Nanobody replacements against a DUF4325 domain-containing protein

Target sequence: MSKLKYDFAKEFTDTPGPRYKKLGSFSGEEFREILRDLLKRYEKIEIDGSGIRSSFSPSFLSEAFSPLCQEMGEEYFFDRVSLISSKNPKLKEKFEFYSKNLQ

Starting nanobody sequence: EVQLVESGGGLVQPGGSLRLSCAASDYTIPIYLMGWYRQAPGKGREFVAAISFSGSTDYADSVKGRFTISRDNSKNTVYLQMNSLRAEDTAVYYCAAGRGSSREFSYWGQGTQVTVSS

Predicted structure:
Amino acid sequence: MSKLKYDFAKEFTDTPGPRYKKLGSFSGEEFREILRDLLKRYEKIEIDGSGIRSSFSPSFLSEAFSPLCQEMGEEYFFDRVSLISSKNPKLKEKFEFYSKNLQ
Amino acid sequence: EVQLVESGGGLVQPGGSLRLSCAASDYTIPIYLMGWYRQAPGKGREFVAAISFSGSTDYADSVKGRFTISRDNSKNTVYLQMNSLRAEDTAVYYCAAGRGSSREFSYWGQGTQVTVSS
């Protein structure tokens, strides 16, 4: 298995959407399914969020990442998955917080 | 880098059917949104249909009920089944993929010609 640098804005959206797909496009729920597929193919996934034009909401982060974090366990999940931004250094911290919280 | 290759265009009589395919080369990552646009001679490019990775679809009003979009996520391939074709469906059909923002899709194909005439 290999490592992937995933360009979030280019490959998914530059404007992250709501929690659930029924609420709107580019949802956290839909990104979770993308991430499940990536985890089947890559040992480590670094998600680069630098290209977005908006922000990652708490609801998006929680829905996209929290179910997988619970399934895999925190240590293993964070060893394999990260979300970073050169434009927003605090994104990694928010990602880790909302991945651990089911809300 | 993703490159899109369309196929399945051609000449068909009114009322006929065609099935377009678009495969993403170098598909080491899943593509969230795939879709079809078309451009008739002398006109702007117009939206036809789109499908998300989860299978959610959207159609232009002019093709609803006649066209069906589908995808195979394991192959990063999108299909457009076109039934009950009309002369006004004549256009170059372009595959688009990546993000679905109003600014632009990340990847575009070179297009395939669909001609509907008797």

The site lay on the target's helices and neighbouring strands and loops. Hydrophobic Leu4, Phe12, Phe26, Ile34 and Leu38 sat among charged residues, including Lys10, Glu11, Glu30 and Asp37, and all three nanobody CDRs reached this surface. Nanobody numbering is sequential along the chain. Every structure and binding outcome here was computed, and none was measured. Each mutant was made from and compared with the incumbent, the best design up to that point.

Mutant 1. S106N in CDR3 gave a predicted loss. Ser106 had hydrogen-bonded to the backbone of target Lys10, and with Asn no reliable pose emerged. The larger amide may have fitted poorly so near the target's main chain.

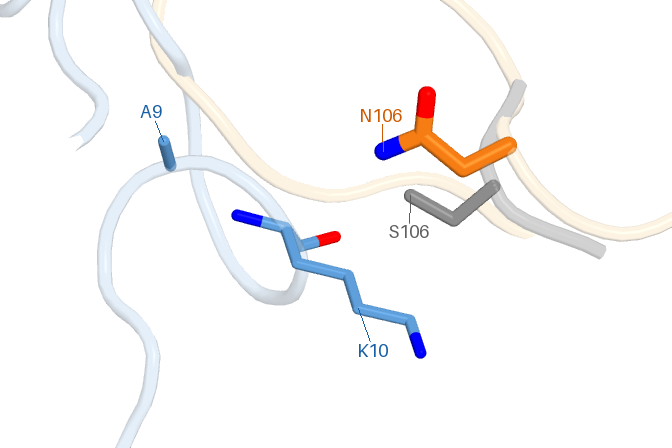
S106N laid onto the earlier pose near target Ala9 and Lys10, with the old side chain gray, the new one orange and target residues blue. The close-ups each come from a single predicted structure, whose polar contacts are dashed; the description keeps to bonds found in a majority of the models.

Mutant 2. Y32S in CDR1 was predicted to be beneficial and became the incumbent. Tyr32 had packed against target Phe12, Phe26 and Glu30, hydrogen-bonding to Glu30 and the Phe26 backbone. Serine kept the Phe12 contact and bonded to the Glu11 backbone. Binder Phe53 and Ser54 gained backbone bonds to Glu30, and Arg99 met target Lys10, while binder Tyr107 lost its hold on Lys10 and Glu11. The smaller residue may have let CDR2 settle closer.

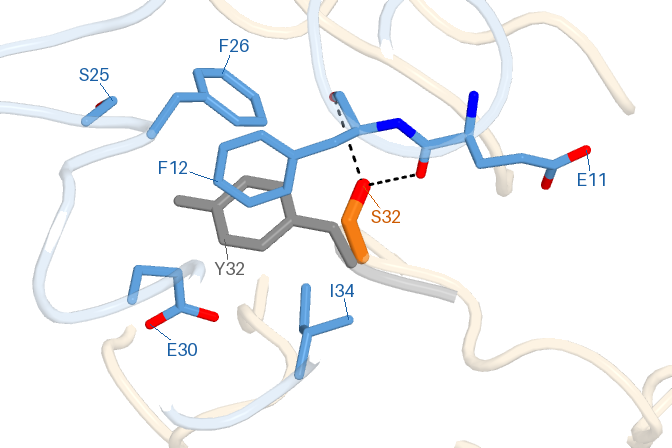
Y32S with target Glu11, Phe12, Phe26 and Glu30.

Mutant 3. S32Y, S54G and S106D together brought a large predicted loss. No dependable complex was modelled. The replacements removed the hydroxyls linking binder Ser32 to the target's Glu11 backbone and Ser54 to its Lys21 and Glu30, and added charge at position 106, which by then had no steady contact. Their effects could not be separated.

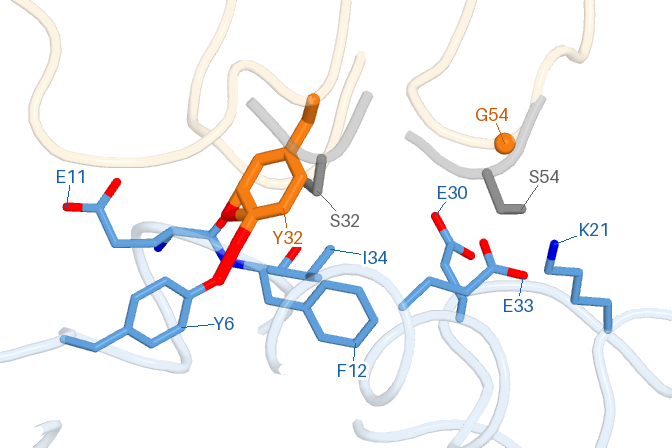
S32Y and S54G with target Glu11, Phe12, Lys21 and Glu30.

Mutant 4. With S54G alone, predicted affinity was lower. Glycine kept the backbone bond to target Glu30 but lacked serine's side-chain bonds to Lys21 and Glu30. Binder Phe53 and Gly100 lost backbone bonds, Ser32 left target Phe12, and Arg99 lay near the like-charged Lys10. New contacts from binder Ser101 to target Thr13 and Phe26 apparently did not compensate.

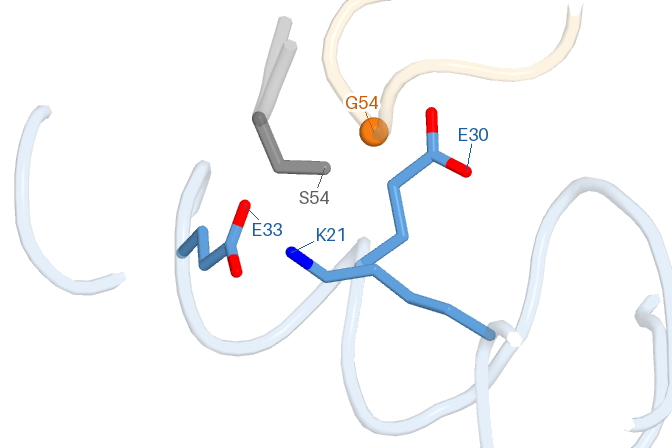
S54G with target Lys21, Glu30 and Glu33.

Mutant 5. The calculation strongly disfavored T28N, I29Y and S52H together, and the pose became uncertain. Binder Thr28 had bonded through its backbone to target Tyr42, Ile29 had rested against Leu4, Tyr6 and Glu11, and Ser52 had bonded to Glu30. Either new ring could have crowded the interface, but no replacement was isolated.

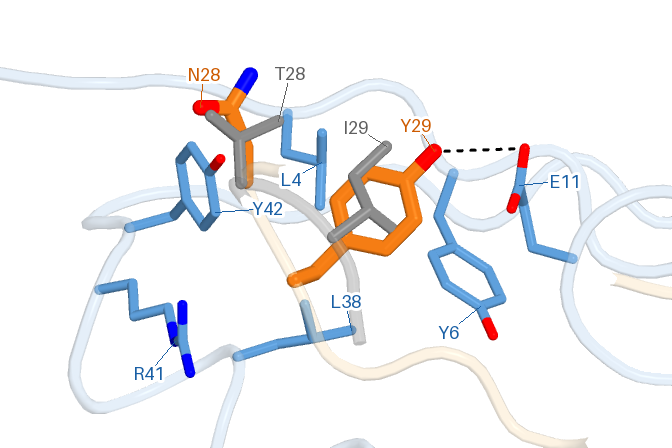
I29Y and T28N with target Leu4, Tyr6, Glu11 and Tyr42.

Mutant 6. T28I was predicted to be strongly deleterious, leaving no trustworthy pose. The incumbent's bond to target Tyr42 used the Thr28 backbone, which isoleucine also has, so that contact did not explain the result. The hydroxyl, which had bonded to Tyr42 in the starting design, may still have mattered.

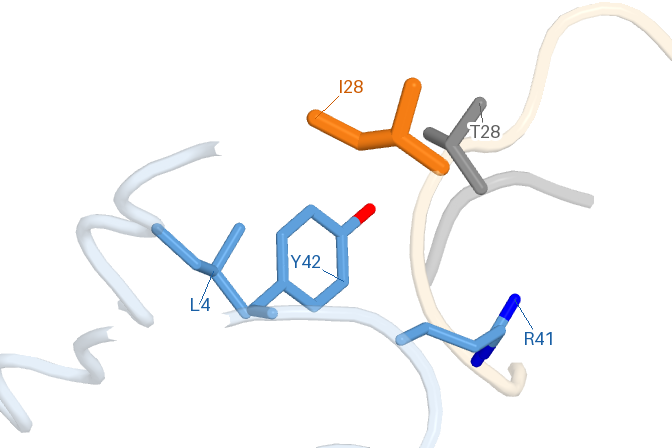
T28I with target Leu4, Arg41 and Tyr42.

Mutant 7. A large predicted loss followed P30F. Pro30 had nestled against target Ile34, Asp37 and Leu38, whereas the mutant could not be placed with confidence. The compact proline probably both fitted this helical face and stiffened CDR1, roles that a bulky, freely rotating ring would fill poorly.

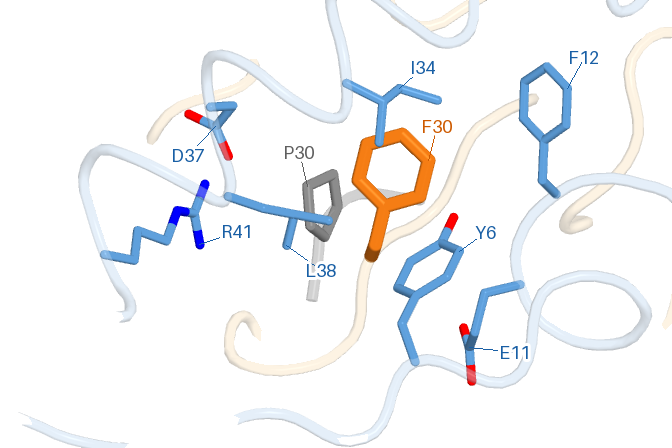
P30F laid onto the earlier pose near target Ile34, Asp37 and Leu38.

Mutant 8. For F53M, S56G and S102G together, predicted affinity was much lower, with no settled binding mode. Binder Phe53 had covered target Glu33, Ile34 and Asp37, while Ser56 and Ser102 only grazed Lys21 and Phe26, respectively. Losing the flat ring was a plausible cause, although two new glycines could also have loosened the loops.

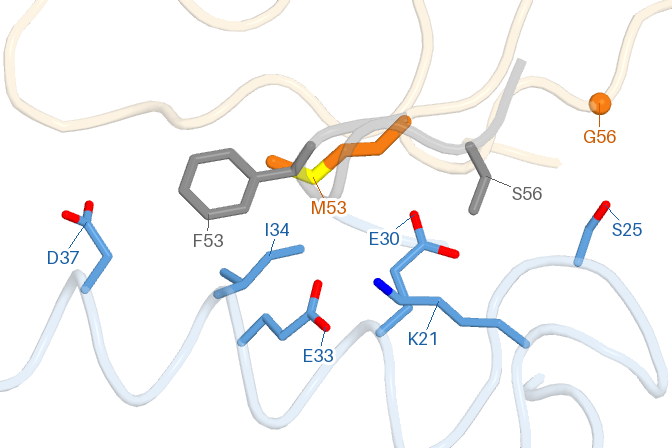
F53M and S56G with target Lys21, Glu33, Ile34 and Asp37.

Mutant 9. The pair I29V and G98A was heavily disfavored by the calculation and yielded no convincing pose. Valine shortened the side chain facing target Leu4, Tyr6 and Glu11. Binder Gly98 had no steady contact, but an added methyl might have altered the shape of CDR3. Neither replacement could be blamed alone.

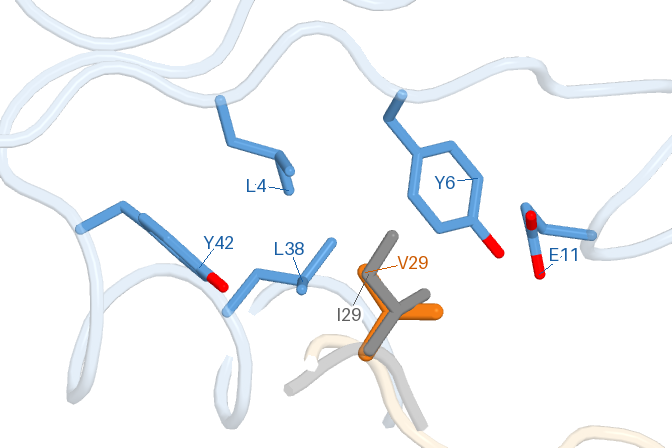
I29V with target Leu4, Tyr6, Glu11 and Leu38.

Mutant 10. R99Y in CDR3 produced a large predicted loss. Arg99 had lain against target Lys10, and with tyrosine the placement was unreliable. A long, flexible cation may have suited this stretch, with acidic Glu11 and Asp14 nearby, better than a rigid neutral ring.

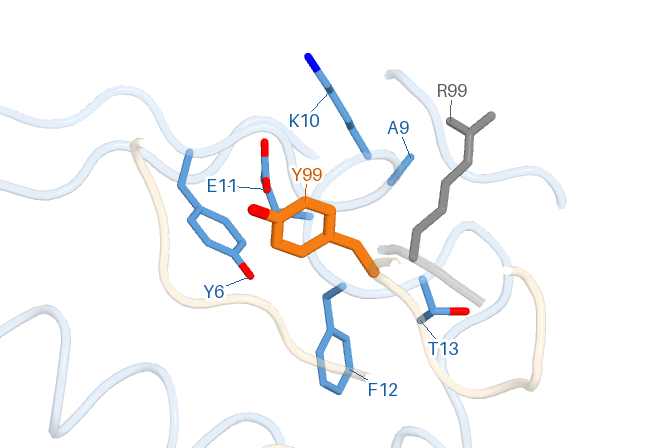
R99Y laid onto the earlier pose near target Lys10, Glu11 and Phe12.

Mutant 11. S32R was predicted to be highly deleterious. Serine's contacts with target Phe12 and the Glu11 backbone gave way to an ill-defined complex. Despite the nearby glutamates, a charged group may have been costly to bury beside Phe12, Phe26 and Ile34.

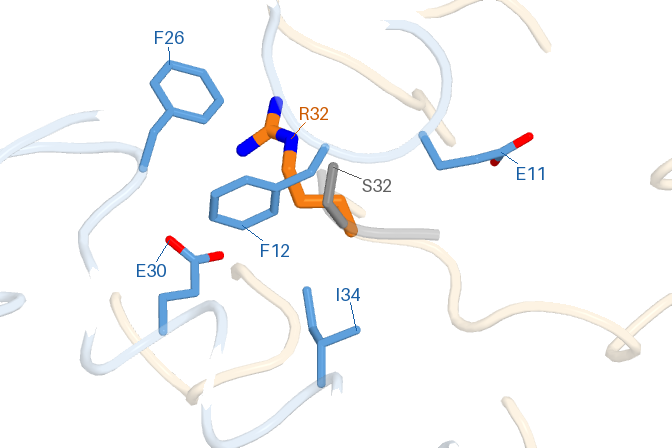
S32R with target Glu11, Phe12, Phe26, Glu30 and Ile34.

Mutant 12. Predicted affinity fell sharply with Y27R, P30E and S54I, and no credible pose remained. Binder Tyr27 had brushed target Arg41, so arginine there risked repulsion, as did glutamate at position 30 beside target Asp37. Isoleucine also removed the Ser54 hydroxyl that bonded to Lys21 and Glu30. Any of these could have contributed.

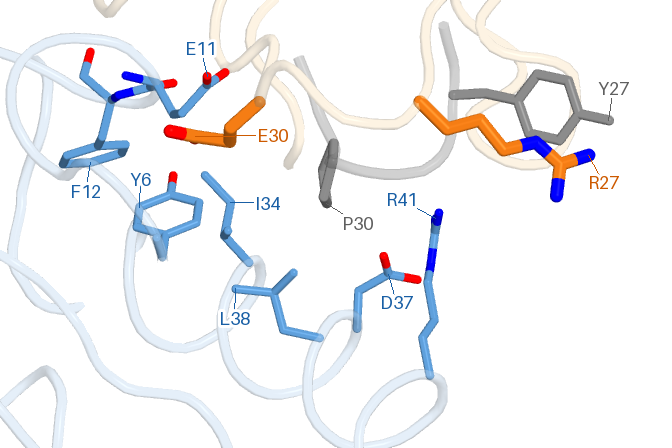
P30E and Y27R laid onto the earlier pose near target Asp37, Leu38 and Arg41.

Mutant 13. S32Y with R103T gave a predicted loss. Tyr32 packed against target Phe12, Phe26, Glu30 and Ile34 and bonded to Glu30, while position 103 made no steady contact as either residue. However, binder Phe53, Ser54 and Gly100 lost backbone bonds, and Arg99 sat near positive Lys10. Much of this reversed mutant 2, suggesting that the ring again hindered CDR2.

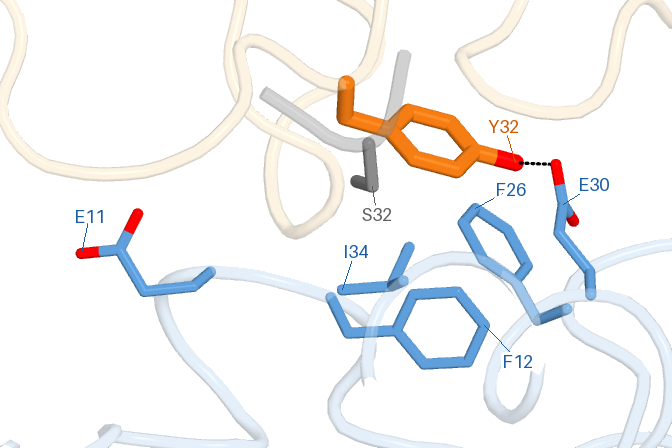
S32Y with target Phe12, Phe26, Glu30 and Ile34.

Mutant 14. S32K, S102D and Y107N were jointly disfavored in the calculation by a wide margin, with no well-defined pose. Lysine replaced the serine touching target Glu11 and Phe12, echoing the charge introduced in mutant 11. Binder Ser102 and Tyr107 had only skimmed target Phe26 and Lys10, though their replacements could also have mattered.

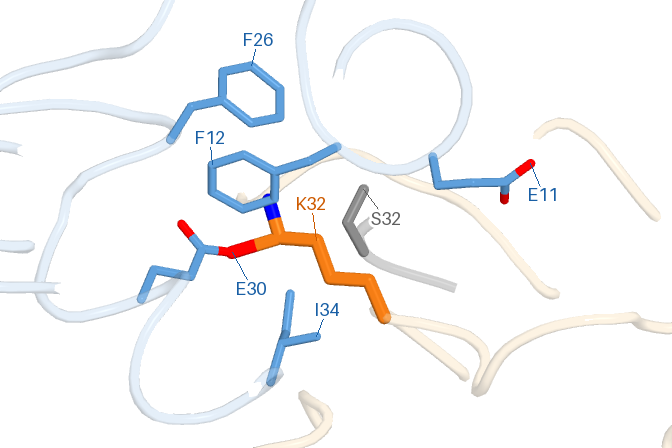
S32K with target Glu11, Phe12, Phe26 and Glu30.

Mutant 15. I29V, S32Y and S54G together gave a predicted gain, and all three were carried forward. Val29 kept target Leu4, Tyr6 and Glu11 and added Leu38. Tyr32 packed against Phe12, Phe26, Glu30 and Ile34, bonding to Glu30 and the Phe26 backbone. Gly54 traded serine's bonds for a backbone bond to target Lys21. Binder Arg99 gained a salt bridge to Glu11, though still near Lys10, while Phe53 and Gly100 lost backbone bonds and Phe53 left Asp37. Each replacement had appeared in a disfavored mutant, so the gain seemed to depend on the combination. Smaller residues at 29 and 54 perhaps helped accommodate the tyrosine.

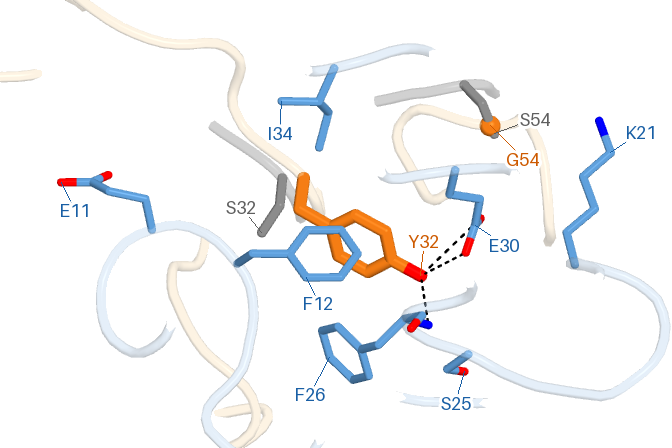
S32Y and S54G with target Phe12, Lys21, Phe26, Glu30 and Ile34.

Mutant 16. D58N in CDR2 was favored by the calculation and was retained. Neither residue touched the target steadily. Elsewhere, binder Phe53 regained Asp37, and Gly54 and Gly100 made backbone bonds to Glu30 and Glu11, respectively. Pro30 lost Ile34, and Tyr32 lost its bond to the Phe26 backbone. The effect was presumably indirect, through loop shape or reduced negative charge near an acidic surface.

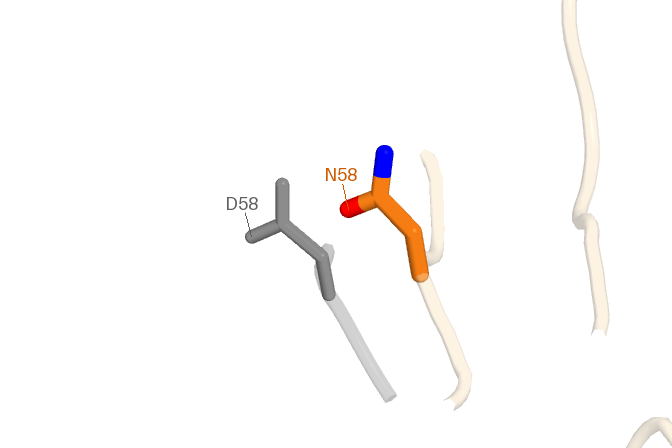
D58N, with no target residue close enough to be drawn.

Mutant 17. Predicted affinity was higher with L33R and S56D, and the pair entered the incumbent. Neither position had made steady contact before. Binder Arg33 now just reached target Phe26, and Asp56 just reached Ser25. Such faint contacts did not explain the gain, and neither replacement could be credited alone.

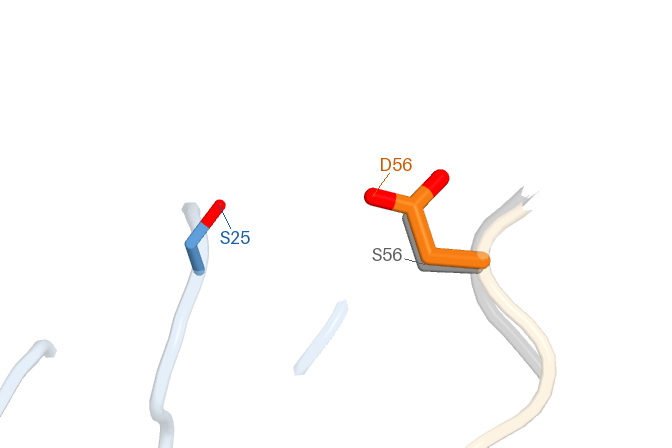
S56D with target Ser25.

Mutant 17 was the best design overall, with a confidently modelled interface and much higher predicted affinity than the start. It carried I29V, L33R, S54G, S56D and D58N, with the original Tyr32 restored.

Final nanobody sequence: EVQLVESGGGLVQPGGSLRLSCAASDYTVPIYRMGWYRQAPGKGREFVAAISFGGDTNYADSVKGRFTISRDNSKNTVYLQMNSLRAEDTAVYYCAAGRGSSREFSYWGQGTQVTVSS

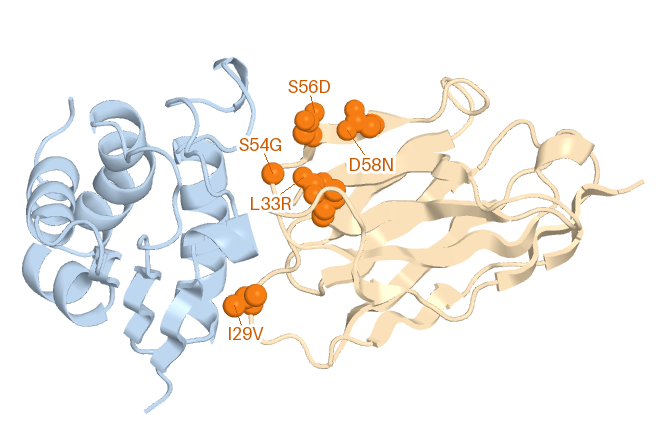
The whole final complex, with the target pale blue, the binder pale orange and side chains that differ from the start as orange spheres.

Against this target, the predictions favored a compact CDR1 on the hydrophobic patch: Thr28 beside target Tyr42, a small aliphatic residue at 29 against Leu4 and Tyr6, and Pro30 against Asp37 and Leu38. At 32 they favored an uncharged, hydroxyl-bearing residue, either serine or, alongside Val29 and Gly54, a tyrosine spanning target Phe12, Phe26 and Ile34. In the best model, target Glu30 took hydrogen bonds from binder Tyr32, Ser52 and Gly54, while the Phe53 ring covered the adjoining helix. In CDR3, Arg99 paired with target Glu11, and Gly100 and Ser101 bonded to the target's main chain. At the rim, Asn58 and the Arg33 and Asp56 pair were favored for less evident reasons.

The predictions argued against isoleucine at 28, a bulky ring at 30, positive charge at 32, tyrosine at 99 and asparagine at 106. They also favored judging positions 29, 32 and 54 together, since a replacement disfavored in one background belonged to the best design in another.